The target was a DUF3806 domain-containing protein from Maricaulis sp.

Target sequence: MDHQSDQAGSDAGAEAGSIRDMNDADRAELDRLRAVLHDAAGLSNGNLPGWSDIDRIYAGVLEAGIDPEAPEPAMQVLESVSIGMGDLIVRDHGYDWVAVEADGEVLPAVAREQEEATAVIIPLEWISFHIDEGAEGTLEDLISGALAAMHGEE

Starting nanobody, numbered sequentially rather than by an antibody scheme: EVQLVESGGGLVQPGGSLRLSCAASGRTYRIILMGWFRQAPGQEREFVALIASVNDNTDYSDSAKGRFTISRDNAKNTVYLQMNSLKPEDTGVYFCAARRWFSSEFDYWGQGTQVTVSS

Folding the sequences together gives this model.
Amino acid sequence: MDHQSDQAGSDAGAEAGSIRDMNDADRAELDRLRAVLHDAAGLSNGNLPGWSDIDRIYAGVLEAGIDPEAPEPAMQVLESVSIGMGDLIVRDHGYDWVAVEADGEVLPAVAREQEEATAVIIPLEWISFHIDEGAEGTLEDLISGALAAMHGEE
Amino acid sequence: EVQLVESGGGLVQPGGSLRLSCAASGRTYRIILMGWFRQAPGQEREFVALIASVNDNTDYSDSAKGRFTISRDNAKNTVYLQMNSLKPEDTGVYFCAARRWFSSEFDYWGQGTQVTVSS
């Protein structure tokens, strides 16, 4: 399947690759990361972490940074934040989870059909791009701006 | 993907200094850790220094602490290793390496640059 990257929401994550439906292994990985995020957010029930939870955790990781000697806990938390962001994009903006296969890897992504193209966001790559650029602000504000640019949303 | 190119190696007398550079190109936003490993002849590759891209936190091997400094210039996508008080046992090929968000290991490696400390 040939796909076209979105200009605003997927510049960092829009790579040559193929989009496919999620399989059982992909969904199991999402569930694992959702559990990590739920735990990091300190939620005592099955509530979906909201934007305020996601952004609090994100900001905490940015402030503390990654410990190069033991990076796995912080990386896993940021990976979980990326899945939480994807879930909220699905909930709030009519995207669906898909898998992007590129370079022998499977990347969880969210996609939405548009008139002449598919808009695709790979949440972890989107986040890592904005970290690398030194972007300021909450994930909620940054993604809302990107989606508004892509779809003309208010 | 990502490519890493080292430079700055050479021959130096004990007690001298060298500065290694590692220029990263390609999809550098995928990298969360960069750093240096070295390999002496007949030995396994060993950790020297790491720097994280999120907040520039660093880590050093015991042999590097106090003598080597890792730093990053984000504008140039370049990581440096300042090596002071060099000893013959620092001799080896120095490799730049990078680790991605999704990986449990360092995925990207440079070609290596030779450092020789000899009188």

All structures here were computed, and the binding outcomes are predictions drawn from them, not measurements.

## Design 1: Y29V+V54L+D59K

In the binder's CDR1, Tyr29 hydrogen-bonded to target Glu125 and lay against Phe129 and Asp132. In CDR2, Val54 touched target Leu62, Gly65 and Ile66, while Asp59 sat near the target's like-charged Glu69. On a quick pass, these swaps seemed to hurt predicted binding.

Lys59 formed a salt bridge with target Glu69, but Val29 lost the side-chain hydrogen bond, and Leu54 traded target Leu62 for Leu78 and Ile131. Those changes may have outweighed the better charge pairing.

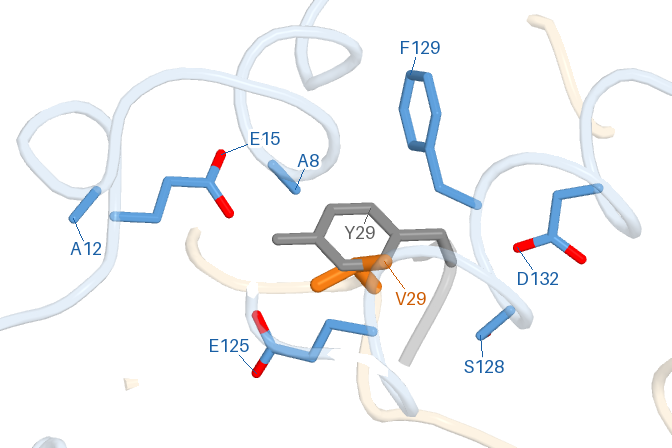
Y29V near target Glu125, Ser128, Phe129 and Asp132, with the old side chain gray, the new one orange and target residues blue. Only one of the repeated predictions is pictured each time, with dashes for its possible hydrogen bonds; a bond that most other predictions lack is treated as absent in the text.

## Design 2: R27L+Y29A+N55D

In the starting binder, Arg27 touched target Glu15, Tyr29 lay along the target's Glu125 helix, and CDR2's Asn55 rested on target Gly65. As a result of the swaps, predicted affinity decreased sharply.

Neither Leu27 nor Ala29 kept a stable contact, although Asp55 hydrogen-bonded to the backbone of target Ile66. A looser CDR1 was a plausible cause, as was a more negative binder facing an acidic surface.

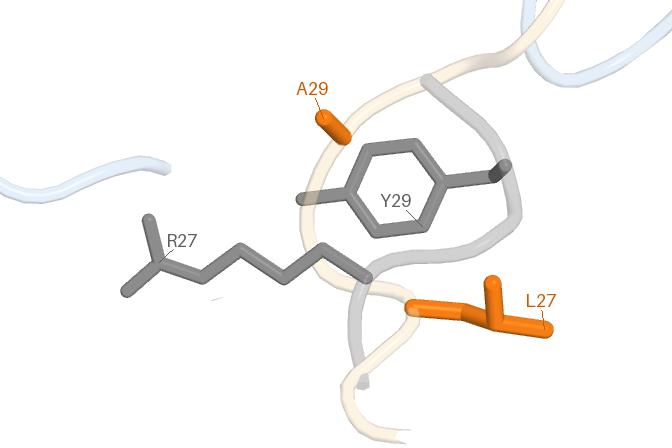
Y29A and R27L, with the old binder laid onto the new pose.

## Design 3: R27D+R30K+L50K

Binder Arg27 touched target Glu15, Arg30 formed a salt bridge with target Glu125, and CDR2's Leu50 leaned on target Pro68. The swaps greatly weakened predicted binding to the target.

The complex could not be modeled reliably. An acid near target glutamates or a charge against nonpolar proline could each have been unfavorable. The starting binder remained the best design so far.

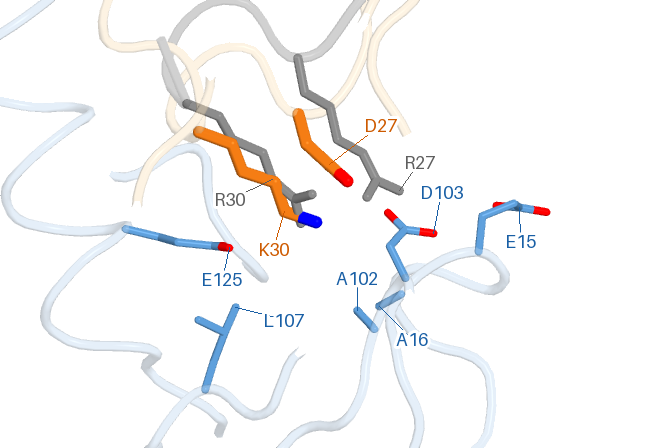
R30K and R27D with target Glu15, Asp103, Leu107 and Glu125.

## Design 4: F102Y

Phe102, in the binder's CDR3, sat against target Leu107 and Leu124. What F102Y did to predicted binding was strengthen it, making this the best design so far.

Tyr102 kept both leucine contacts and also reached target Glu105. Tyrosine probably suited this spot because its ring could cover the hydrophobic patch while its hydroxyl tolerated the polar rim.

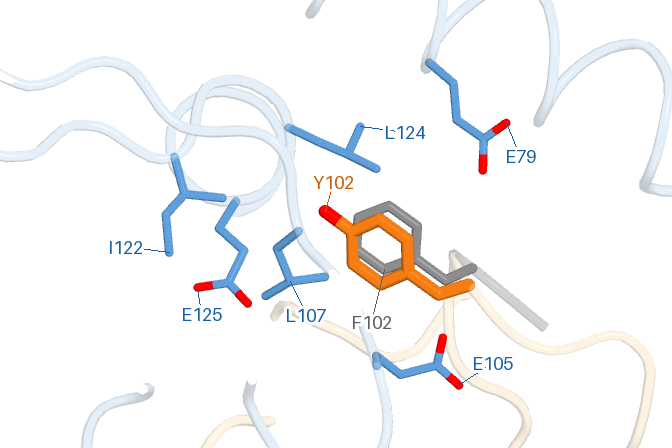
F102Y among target Glu79, Glu105, Leu107 and Leu124.

## Design 5: I32T+S103Y+Y108R

With F102Y carried forward, CDR1's Ile32 touched target Ile66 and Met75. In CDR3, Ser103 grazed that methionine and Tyr108 had no consistent partner. At first look, the swaps seemed to hurt predicted binding badly.

No dependable binding geometry emerged. Polar threonine may have suited the greasy patch poorly, or tyrosine may have crowded it, but the effects could not be separated.

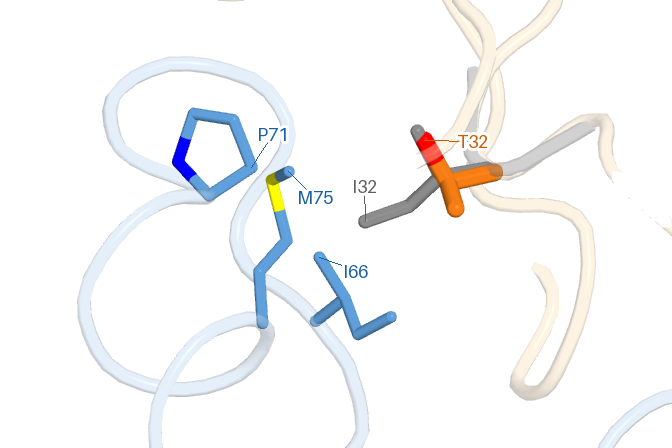
I32T laid onto the earlier design's pose, beside target Ile66, Pro71 and Met75.

## Design 6: R30L+L50F+R99K

Binder Arg30 paired with target Asp103 and Glu125, Leu50 touched target Pro68, and CDR3's Arg99 paired with target Glu72. As a result of these swaps, computed affinity decreased.

Leu30 still touched target Glu125, but Phe50 and Lys99 only skimmed the old partners. The lost salt bridges were a likely cost. Lysine kept the charge at position 99, but it lacks arginine's reach and broad hydrogen-bonding head.

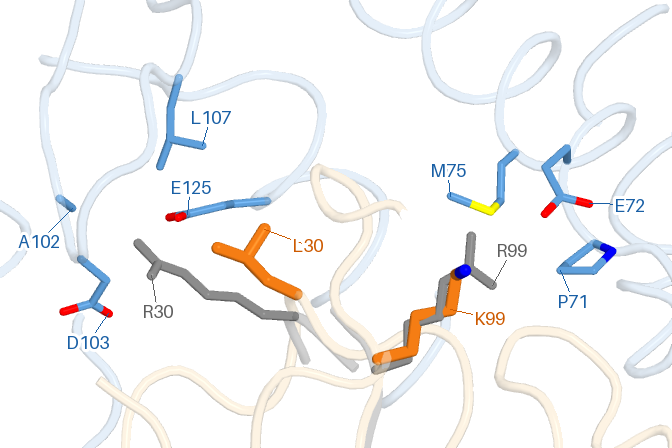
R30L and R99K with target Glu72, Asp103 and Glu125.

## Design 7: L33I+S53N+V54Y

Binder Leu33, in CDR1, rested on target Pro68. In CDR2, Ser53 brushed target Ile66, and Val54 fitted against target Leu62, Gly65 and Ile66. The swaps severely weakened modeled binding.

Ile33 touched target Pro68 and Pro71, Asn53 grazed target Asp132, and Tyr54 reached target Leu78 and Ile131 but left Gly65. Binder Tyr29 and Asn57 lost hydrogen bonds to target Ser128 and Ala64, respectively, suggesting that the bulky new ring may have unseated the loops.

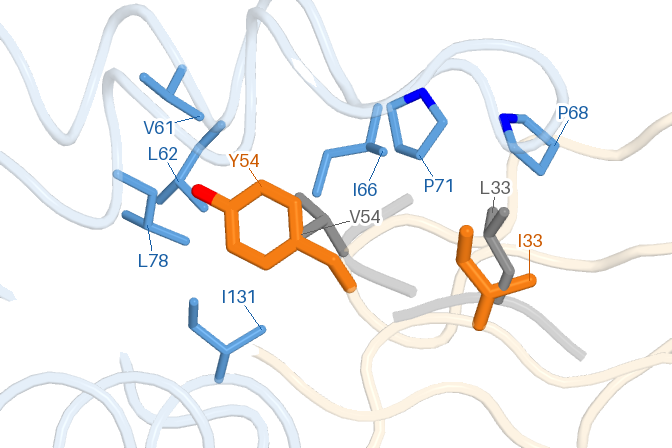
V54Y and L33I with target Leu62, Ile66, Pro68, Pro71, Leu78 and Ile131.

## Design 8: S103R

The binder's Ser103 made only glancing contact with target Met75. What S103R did to predicted binding was leave it about as it was, and the swap was not kept.

Arg103 did form a salt bridge with target Glu105. Binder Arg100 already paired with that glutamate, so another partner perhaps added too little to repay the cost of shedding water.

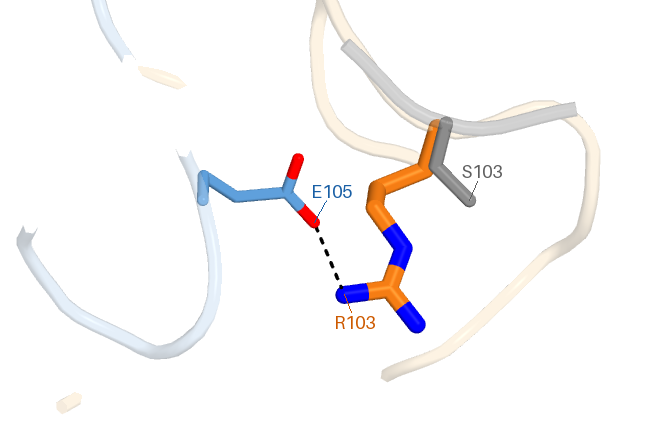
S103R beside target Glu105.

## Design 9: L50A

Binder Leu50 lay against target Pro68. On a quick pass, L50A seemed binding-neutral in the prediction, and the F102Y binder stayed the best design so far.

Ala50 scarcely reached the proline, while binder Leu33 gained contact with target Pro71 and binder Trp101 hydrogen-bonded to target Ser128. Either the leucine contributed little or these adjustments made up for it.

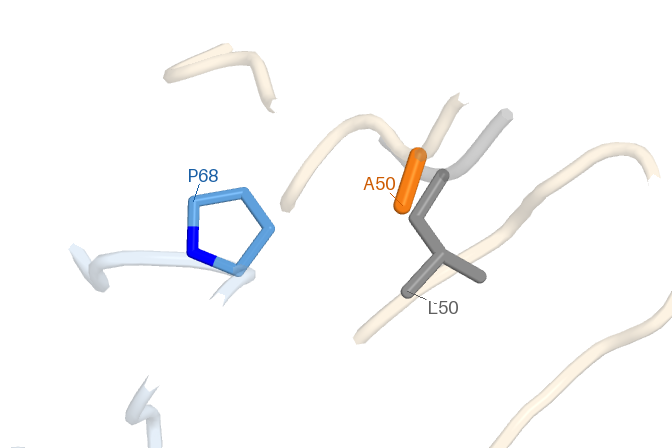
L50A beside target Pro68.

## Design 10: S53G+R100Y+Y102H

Binder Ser53 brushed target Ile66, Arg100 formed a salt bridge with target Glu105, and Tyr102 covered target Glu105, Leu107 and Leu124. With the swaps, predicted affinity decreased.

Gly53 had no lasting contact, Tyr100 touched the glutamate without pairing charges, and His102 left the leucines to hydrogen-bond with target Glu79. CDR3 had given up both a salt bridge and hydrophobic cover, which probably outweighed the hydrogen bonds gained.

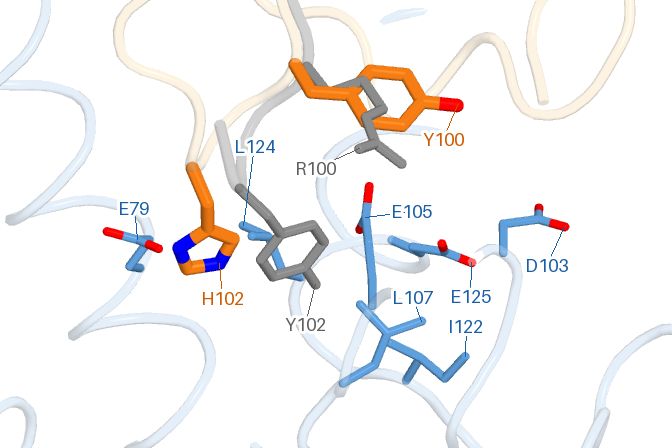
Y102H and R100Y with target Glu79, Glu105, Leu107 and Leu124.

## Design 11: Y29L+I32A+L50A

Binder Tyr29 lay on target Glu125 and Phe129, its backbone hydrogen-bonded to Ser128. Binder Ile32 touched target Ile66 and Met75, and Leu50 touched target Pro68. The swaps strengthened predicted binding, and all three joined F102Y in the best design so far.

Leu29 preserved the tyrosine's contacts and added packing against target Ser128. Ala32 retained target Met75, and Ala50 grazed the proline. Binder Arg27 reached target Leu107 and Glu125, and the backbone of framework Glu1 hydrogen-bonded to target Asp103. Since L50A alone had been neutral, the smaller CDR1 side chains may have helped that loop settle.

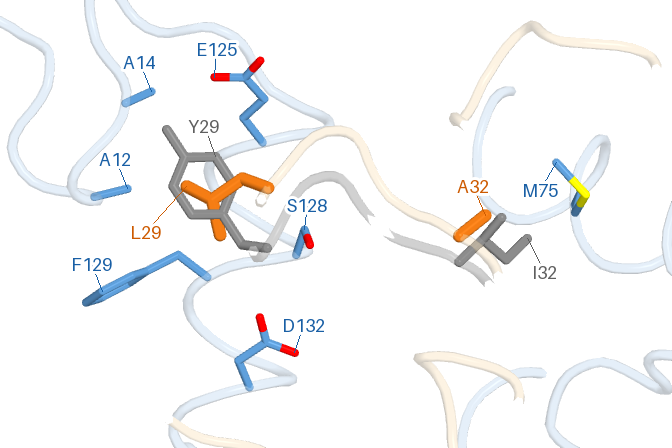
Y29L and I32A with target Met75, Glu125, Ser128 and Phe129.

## Design 12: L29P+R30S+N57R

Binder Leu29 lay along the target's Glu125 helix, and Arg30 now paired with target Glu105. CDR2's Asn57 hydrogen-bonded to the target backbone at Ala64 and Ile66. What the swaps did to modeled binding was strengthen it, so this became the best design so far.

Pro29 kept the backbone bond to target Ser128. Ser30 made little contact, but binder Arg27 picked up salt bridges with target Asp103 and Glu105. Arg57 held on to target Ala64 and added a salt bridge with Asp67. The new charge pairs and a proline-stiffened loop could both have contributed.

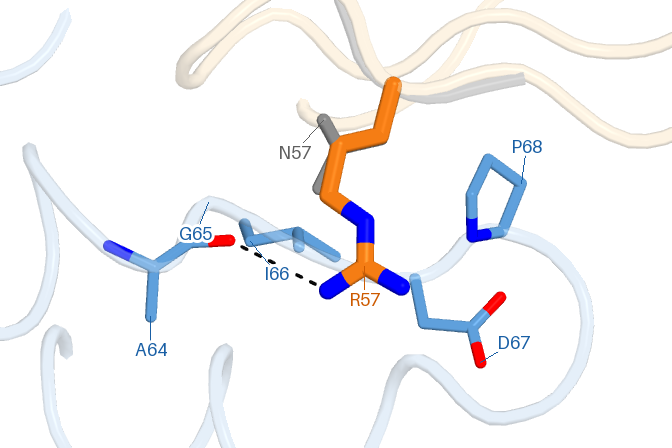
N57R along target Ala64, Gly65, Ile66, Asp67 and Pro68.

## Design 13: S53A+R100Y+Y102D

Binder Ser53 now skimmed target Ile131 and Asp132, and Arg100 held target Glu105 and the Asp103 backbone. Binder Tyr102 touched target Glu79, Leu107, Pro108 and Leu124. At first look, the swaps seemed to hurt predicted binding greatly.

The nanobody adopted a different pose, with Ala53 out of contact, Tyr100 grazing target Leu48, and Asp102 grazing target Val90 and Arg91. Removing a positive charge and placing an acid on a hydrophobic patch ringed by glutamates probably made the original site unfavorable.

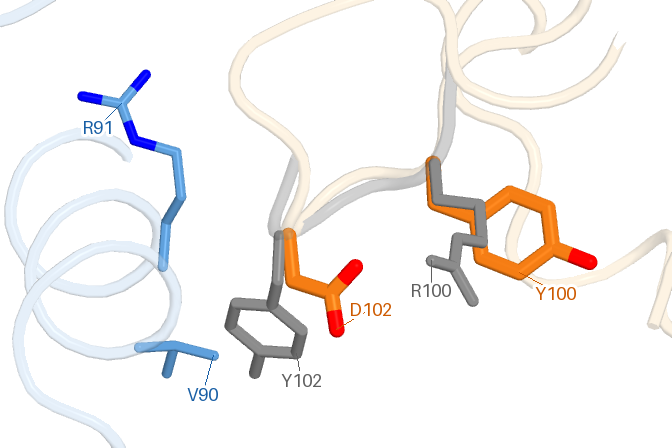
Y102D and R100Y near target Val90 and Arg91, with the old binder laid onto the new pose.

## Design 14: P29Y+A50L+S53W

Binder Pro29 sat against target Glu125 and Phe129, while Ala50 lightly touched target Pro68 and Ser53 skimmed target Ile131 and Asp132. As a result of the swaps, expected affinity fell steeply.

The binder could not be placed with confidence. Tyr29 and Leu50 had been tolerated earlier, so suspicion fell on tryptophan's bulk at position 53, although the restored residues might also have fitted the altered loops poorly.

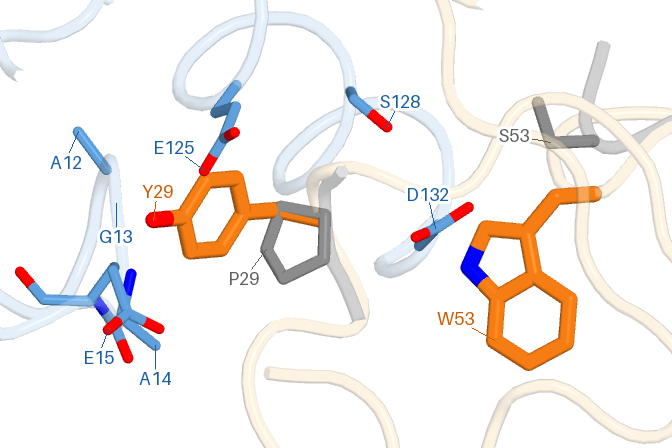
P29Y and S53W laid onto the earlier design's pose, near target Glu15, Glu125, Ser128 and Asp132.

## Design 15: A32I+V54I+R57P

Binder Ala32 touched target Met75, and Arg57 paired with target Asp67. Binder Val54 nestled among target Val61, Leu62, Gly65, Ile66 and Ile131, sharing a backbone hydrogen bond with Ile66. The swaps greatly weakened predicted binding.

Ile32 regained target Ile66, but Ile54 lost target Val61 and the backbone bond. Pro57 touched target Ile66 and Pro68 with neither a salt bridge nor a hydrogen bond. The loss of these polar links in CDR2 was a likely cause.

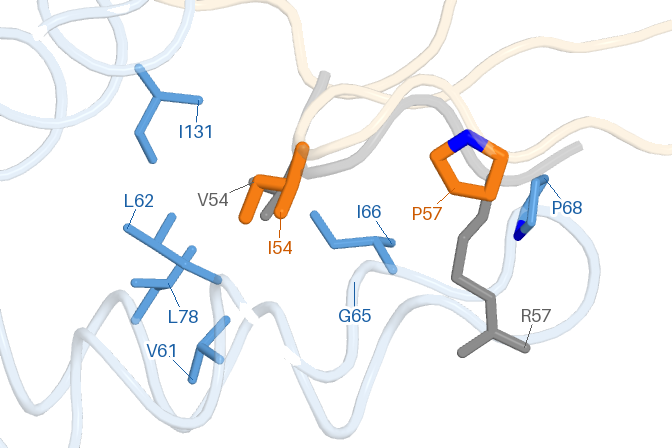
V54I and R57P with target Val61, Leu62, Gly65, Ile66, Pro68 and Ile131.

## Design 16: A50M+I51E+N55I

Binder Ala50 and Ile51 only brushed target Pro68, while Asn55 hydrogen-bonded to the backbone of target Glu63 and touched Gly65. What the swaps did to predicted binding was weaken it drastically.

There was no trustworthy complex to inspect. Isoleucine could not have made asparagine's side-chain hydrogen bond, and a charge at position 51, which usually faces into a nanobody, may have disturbed CDR2.

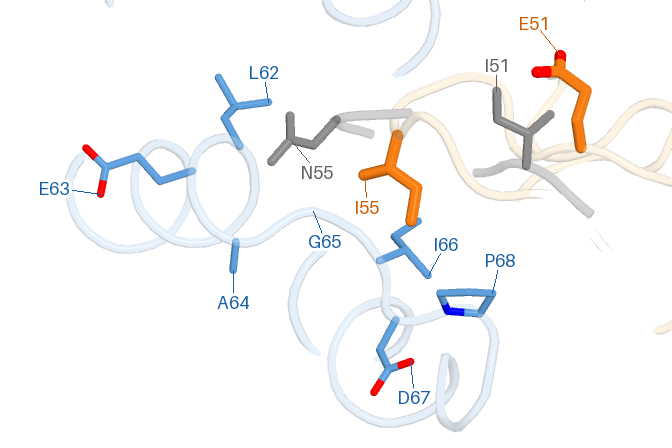
N55I and I51E beside the target stretch from Leu62 to Pro68.

## Design 17: G26K+N55T+R99M

Gly26, in the binder's CDR1, had no regular partner. Asn55 held the backbone of target Glu63, and Arg99 paired with target Glu72. On a quick pass, the swaps seemed to hurt predicted binding severely.

Again the pose was too uncertain to explain the result. Methionine could not have kept the salt bridge, and threonine may have been too short to replace asparagine.

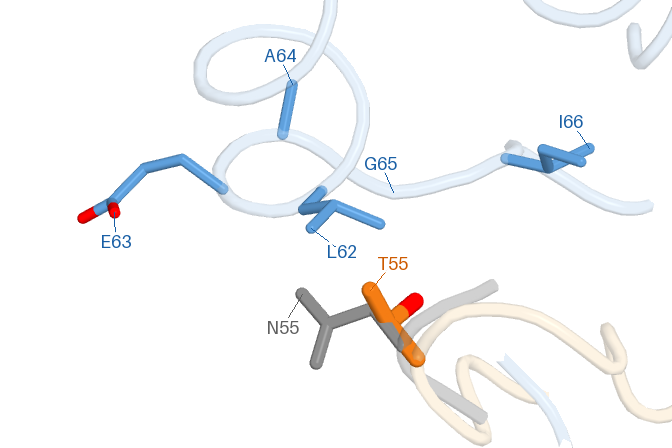
N55T with target Leu62, Glu63, Ala64, Gly65 and Ile66.

## What the predictions favored

Design 12 was the best overall and was predicted to bind far better than the start, with a confidently modeled interface. It carried Y29P+R30S+I32A+L50A+N57R+F102Y.

Final sequence: EVQLVESGGGLVQPGGSLRLSCAASGRTPSIALMGWFRQAPGQEREFVAAIASVNDRTDYSDSAKGRFTISRDNAKNTVYLQMNSLKPEDTGVYFCAARRWYSSEFDYWGQGTQVTVSS

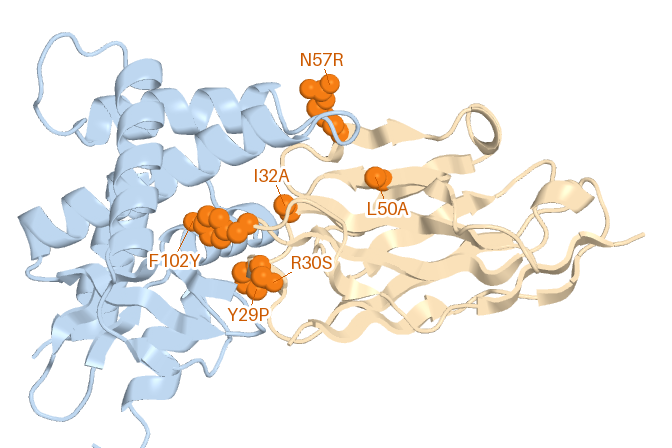
The whole final complex, with the target pale blue, the binder pale orange and side chains that differ from the start as orange spheres.

The predictions favored arginines placed to meet this target's acids. Binder Arg27 paired with target Asp103, Glu105 and Glu125, while binder Arg57, Arg99 and Arg100 paired with target Asp67, Glu72 and Glu105, respectively. Placement seemed to matter more than total charge, since an arginine at binder position 103 added nothing evident and Arg30 could be given up in an improved design.

They also favored aromatic cover from CDR3. Binder Trp101, which was never varied, spanned target Ile66, Met75, Leu78, Leu124 and Ser128. Tyrosine at position 102, over target Leu107 and Leu124, was the only gain traced to a single swap. Elsewhere, compact side chains suited the binder: Pro29 against target Phe129, Ala32 on target Met75, and Val54 beside target Leu62 and Ile66, with Asn55 bonding to the nearby backbone. Binder Leu33 covered target Pro68 and Pro71, and alanine sufficed at position 50.

The predictions disfavored designs that enlarged binder Val54, replaced Ser53, Asn55, Arg99 or Arg100, put histidine or aspartate at position 102, or introduced acids into the loops. Those swaps always came with others, so each is a reason for caution rather than an isolated effect.